The site on this target, a winged helix-turn-helix domain-containing protein from Micromonosporaceae, poses a problem of mixed chemistry. Its helical surface sets the nonpolar A39, F42 and M43 among the charged K23, D38, R45 and E47 and the polar Q35 and T46. A binder has to cover the greasy side chains without stranding the charges beside them.

Target sequence: MADDLREQIKAGKLKPGDKLPSKRELREIYGTSAQPVDAALFMLRTEGYVEGRQGKGTFVTDKRPY

The starting design is a 94-residue minibinder: SLRDDLTRAFQRIYRKNFGLEGTGIPIPPAALAGIAESVKKIIPIVRAGSPDASRQEYEVAMDQARKARMTEAEKDKLADAFVDFTALAKRILQ

Predicted starting complex, target first:
């Protein structure tokens, strides 16, 4: 999950300011439980690829670390 | 010391994310111990900078949450605090 999303961001398939699917949608898309989703989002946030917006969800960062 | 400075920084970040800032409510002693332990573990992870660092950081956060028997809502706040803290630690240690 984290690797796939990271690759999409690096390739520009997910662009700065794009909203990621919700946690529920990610569970559905990848066929997984909640904990792997939480881990993937945490990793993408600490790596600088995405940011949380209060009450709005998770978004691709405007300034890429790469 | 650098570890002491980072521990105080994490305490500030913890207060902000748990809504304690400006309330007069102290960080519970068990949470203070968890913060100190987590800083000790995070420093070598950030310094190493391995491709697995983000997973290792998540595991440190979840271990702290488990030991403190946190609710799901508290785990979310702790995860946010760890994201903010690791960003700060990277700026200082890298």
């Amino acid at each position: 999950m984290a690797d796939d999303l990271r690759e999409q961001i690096k390739a520009g398939k997910l662009k700065p300011g794009d909203k990621l699917p919700s946690k529920r949608e990610l569970r559905e898309i990848y066929g997984t439980s909640a904990q792997p989703v939480d881990a993937a989002l945490f990793m993408l946030r600490t790596e600088g690829y995405v940011e949380g917006r209060q009450g709005k969800g998770t978004f691709v960062t405007d300034k890429r670390p790469y | 010391s650098l570890r002491d400075d980072l521990t105080r920084a994490f305490q500030r970040i913890y207060r902000k994310n748990f809504g304690l800032e400006g309330t007069g409510i102290p960080i519970p002693p068990a949470a203070l111990a968890g913060i100190a332990e987590s800083v000790k573990k995070i420093i070598p992870i950030v310094r190493a900078g391995s491709p697995d660092a983000s997973r290792q950081e998540y595991e440190v956060a979840m271990d702290q949450a488990r030991k403190a028997r946190m609710t799901e809502a508290e785990k979310d706040k702790l995860a946010d605090a760890f994201v903010d803290f690791t960003a700060l630690a990277k700026r200082i240690l890298q």

All structures and effects on binding here are computed, so they are plausible estimates and not measurements.

At the start, the binder's helix 3 lays S54 and R55 against target M43, E57 against F42, and Y58 across D38, A39 and F42. S54 also hydrogen bonds to target E47. From helix 4, A79, F82 and V83 meet target F42, D80 forms a salt bridge with target R45, and K90 hydrogen bonds to the backbone of target T46. Each mutant is made from the running best and compared with it.

On this prediction, Y58M would make binding much weaker. Methionine trades the broad, rigid ring lying over target D38, A39 and F42 for a flexible chain that may cover them less well. The complex has no reliable pose, so new contacts cannot be read.

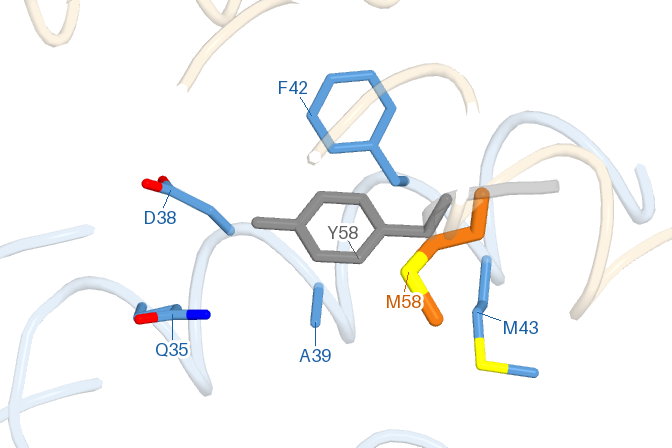
Y58M beside target D38, A39, F42 and M43, with the old side chain gray, the new one orange and the target's residues blue. The close-ups each come from a single predicted structure, whose polar contacts are dashed; the description keeps to bonds found in a majority of the models.

When you put Y58F into the binder, predicted affinity falls sharply. Only the hydroxyl is removed, yet the binder no longer settles into a dependable pose. The tyrosine has no hydrogen bond to the target to lose, so the contacts leave this unexplained.

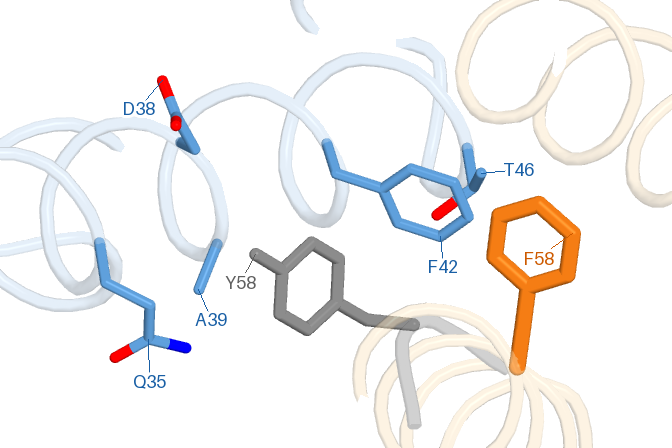
Y58F laid onto the earlier design's pose, near target D38, A39 and F42.

Adding Y58F and A61Y together should make binding tighter, and this mutant becomes the running best. F58 keeps the tyrosine's contacts and also reaches target Q35. In helix 3, A61 only grazes target F42, whereas Y61 rests against it, while binder A79 and V83 ease away from that ring. Since Y58F alone does badly, the gain appears to depend on Y61, probably through ring-to-ring packing. A61Y is not tested alone, so whether F58 helps is unknown.

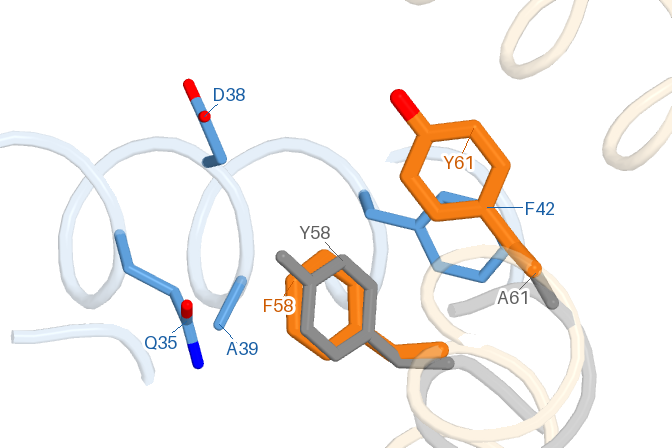
Y58F and A61Y with target Q35, D38, A39 and F42.

The prediction for R55K is much weaker binding. Arginine lies against target M43, but lysine hardly reaches it. The charge is unchanged, which suggests that arginine's length and flat guanidinium group matter here.

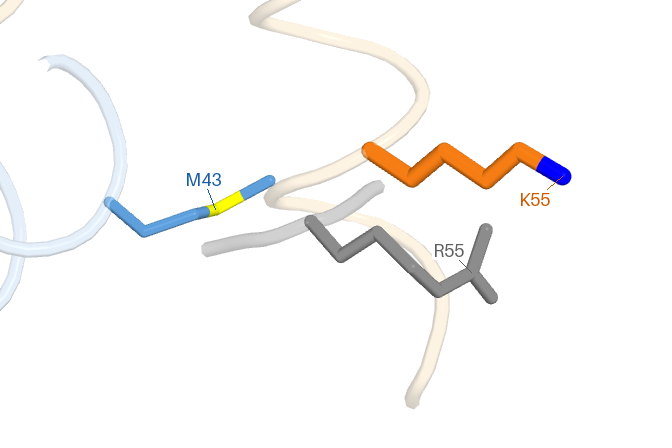
R55K next to target M43.

With T7I and Y61M in the binder, computed affinity drops steeply, and no trustworthy pose remains. T7, in helix 1, has no lasting contact with the target, while Y61M removes a ring from target F42. That is the likelier cause, although an effect of I7 on the fold cannot be excluded.

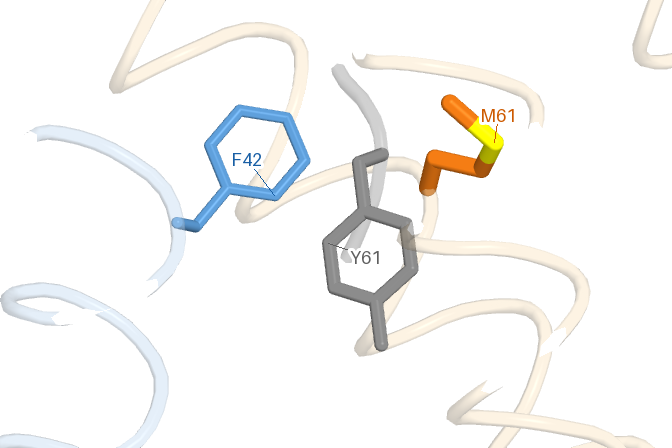
Y61M laid onto the earlier design's pose, beside target F42.

Combining F58V and Y61F should weaken binding greatly. Valine is short and branched, a poor substitute for the ring spanning target Q35 to F42, and F61 keeps a ring but loses its hydroxyl. The pose is uncertain, and neither replacement can be singled out.

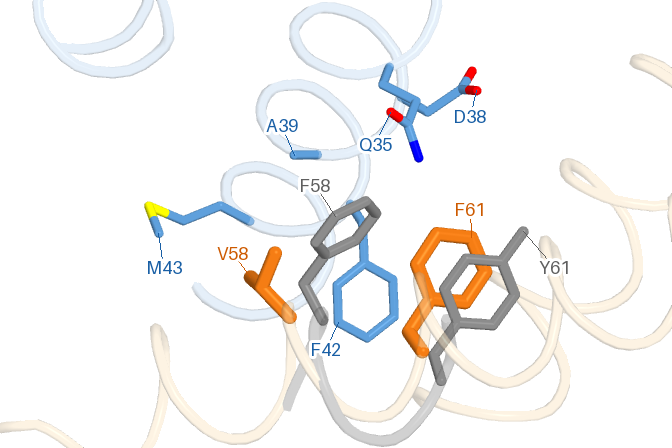
F58V and Y61F with target Q35, D38, A39, F42 and M43.

On this prediction, D80Q would make binding far weaker. Neutral glutamine gives up the salt bridge to target R45 and only brushes R45 and G52. The interface shifts too: binder E72 and K75 pair with target K23 and D38, though K75 also nears the like-charged K23, while S54 loses target E47 and R55 loses M43. The original charge pair seems to help hold the binder in position.

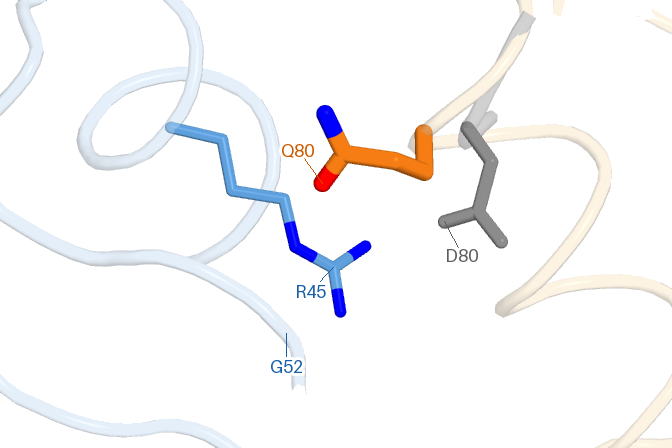
D80Q near target R45 and G52.

When E57D and R66N go into helix 3, modelled affinity falls a long way, leaving no clear pose. In the running best, E57 only skims target F42 and T46, and R66 has no persistent target contact. The contacts explain little, though aspartate and asparagine both favor helices less than the residues they replace.

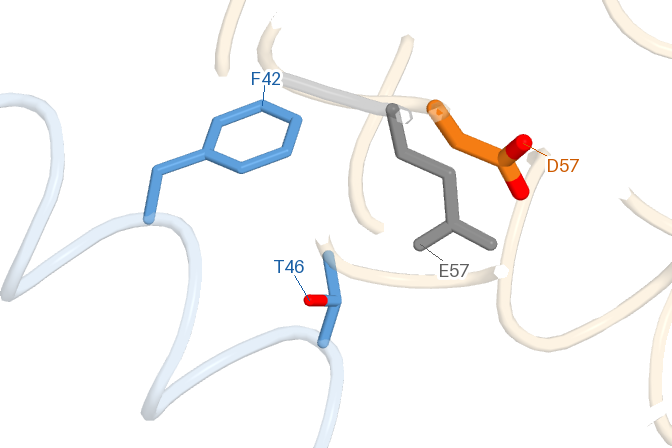
E57D laid onto the earlier design's pose, near target F42 and T46.

Adding E57L should make binding tighter, and it joins F58 and Y61 in the running best. Where glutamate makes a glancing contact with target F42, leucine packs against it. An uncharged, helix-friendly side chain plausibly suits this aromatic face better than a carboxylate, which is costly to take out of water.

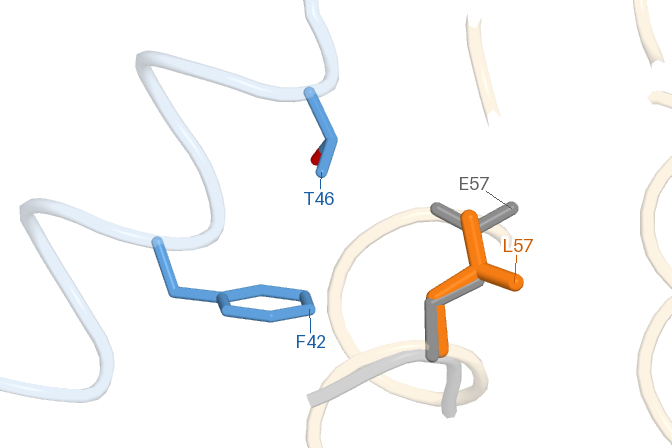
E57L with target F42 and T46.

Together, F58L and F82L would make predicted binding much weaker. Both leucines still meet target F42, but L58 leaves D38 for M43, and binder S54 and R55 lose E47 and M43, respectively. New salt bridges from binder E72 and K75 do not compensate. The smaller side chains may let the helices settle differently, though their separate effects are unknown.

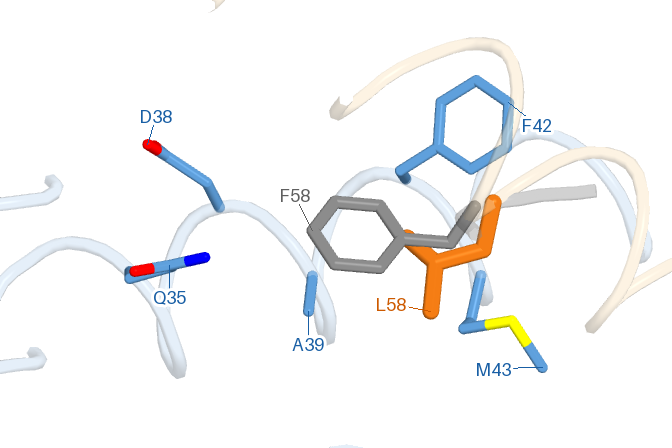
F58L among target D38, A39, F42 and M43.

When you put F58V and D80A into the binder, expected affinity falls heavily. V58 also moves from target D38 toward M43, and A80 cannot form the salt bridge with R45. Binder M62 picks up target Q35 and D38 and E72 pairs with K23, but S54 leaves M43 and K90 loses its hydrogen bond. Either replacement could account for the loss.

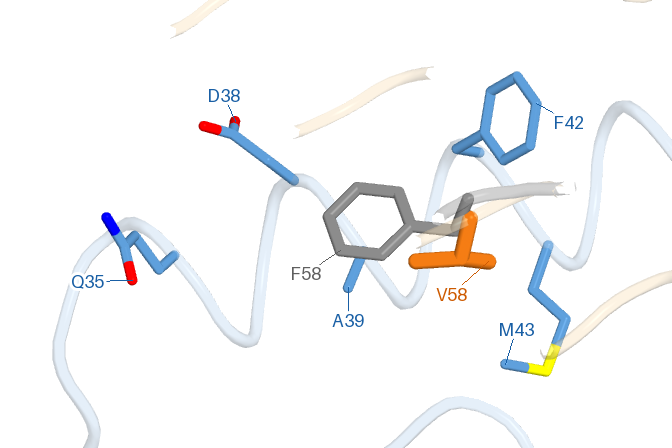
F58V among target D38, A39, F42 and M43.

Adding A79F and K90R to helix 4 should make binding weaker. F79 packs against target L41, F42 and R45, much more than alanine does, and R90 keeps the hydrogen bond to the T46 backbone. Binder E72 even moves away from the like-charged target D38. These contacts look favorable and do not explain the decline.

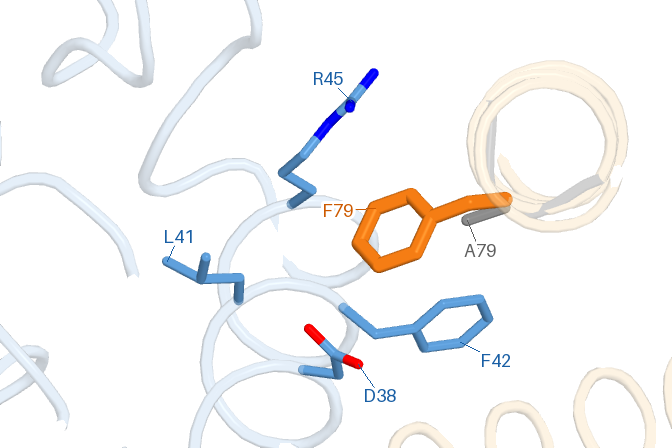
A79F with target D38, L41, F42 and R45.

On this prediction, S54Q with K90T would make binding much weaker. The longer Q54 hydrogen bonds to target T46 but abandons M43 and E47, and the short T90 no longer reaches the T46 backbone. Binder R55 also leaves M43, as E72 and K75 again form salt bridges. Losing the original hydrogen bonds probably loosens this end of the interface.

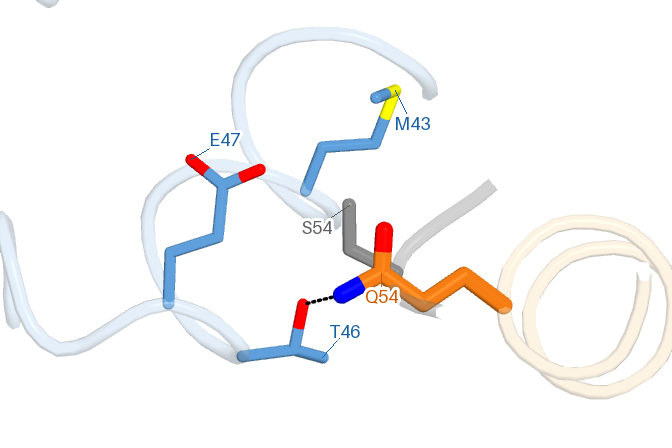
S54Q near target M43, T46 and E47.

With R55P and D76L, predicted affinity falls sharply. P55 still touches target M43, but proline lacks a backbone NH and may disturb helix 3. In helix 4, L76 drops the salt bridge that D76 makes with target K23 and finds no steady contact instead. Both are plausible costs.

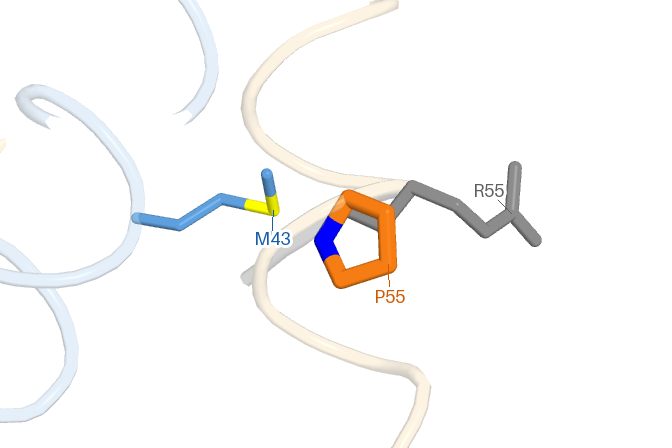
R55P beside target M43.

Adding F82W and V83T should make binding far weaker. W82 stays on target F42 and T83 on R45, but binder R55 comes off M43. The larger ring may nudge the helices, or the more polar threonine may sit less well; the contacts do not settle which.

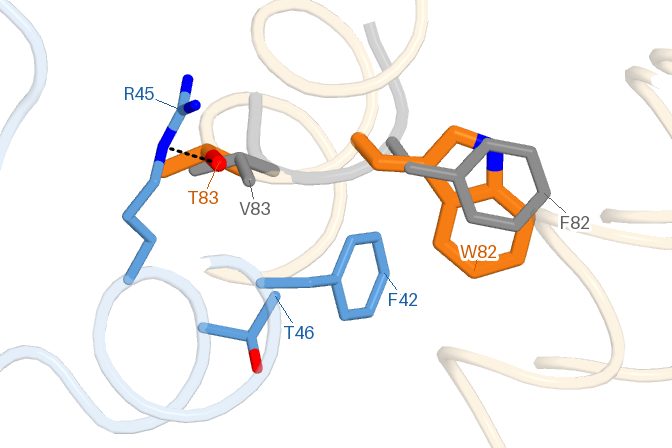
F82W and V83T with target F42, R45 and T46.

A36P, too, would make computed binding much weaker. This position in the binder's helix 2 makes no steady target contact before or after. The cause is presumably indirect, perhaps a proline distorting the scaffold behind the binding helices.

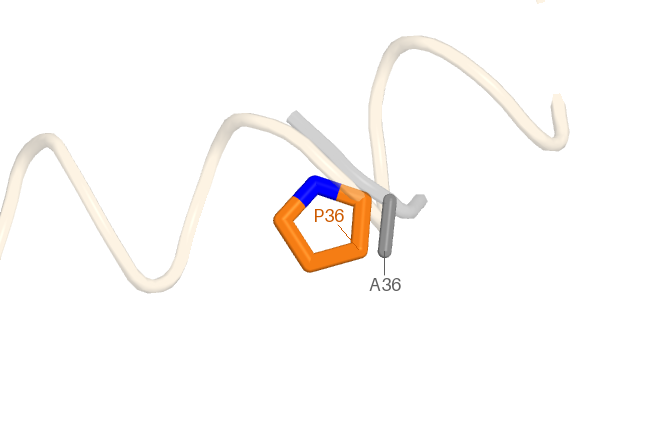
A36P, with no target residue close enough to be drawn.

The overall best design carries E57L, Y58F and A61Y. It has a confidently modelled interface and is predicted to bind much more strongly than the starting design.

Final sequence: SLRDDLTRAFQRIYRKNFGLEGTGIPIPPAALAGIAESVKKIIPIVRAGSPDASRQLFEVYMDQARKARMTEAEKDKLADAFVDFTALAKRILQ

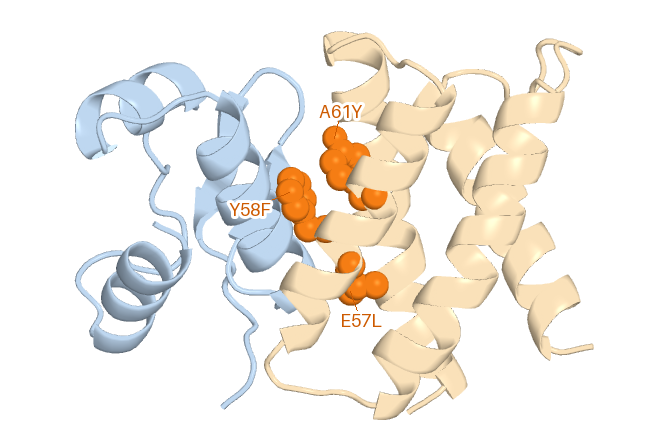
The whole final complex, with the target pale blue, the binder pale orange and side chains that differ from the start as orange spheres.

The predictions favor a binder that surrounds target F42 with nonpolar and aromatic side chains: leucine at 57, tyrosine at 61, phenylalanine at 82, and a ring at 58 that also covers target D38 and A39. Around this core they favor arginine at 55 against target M43 and an acid at 80 paired with target R45. The best design also keeps S54 hydrogen bonded to target E47, K90 to the T46 backbone, D76 paired with K23 and V83 against R45, although these positions are only varied alongside others.

On these predictions, avoid non-aromatic side chains at 58, phenylalanine there without Y61, a neutral residue at 80 and prolines in the helices. Extra bulk on helix 4 brings no predicted gain in the combinations tried, and neither do new salt bridges that come at the expense of contacts with target M43, T46 or E47.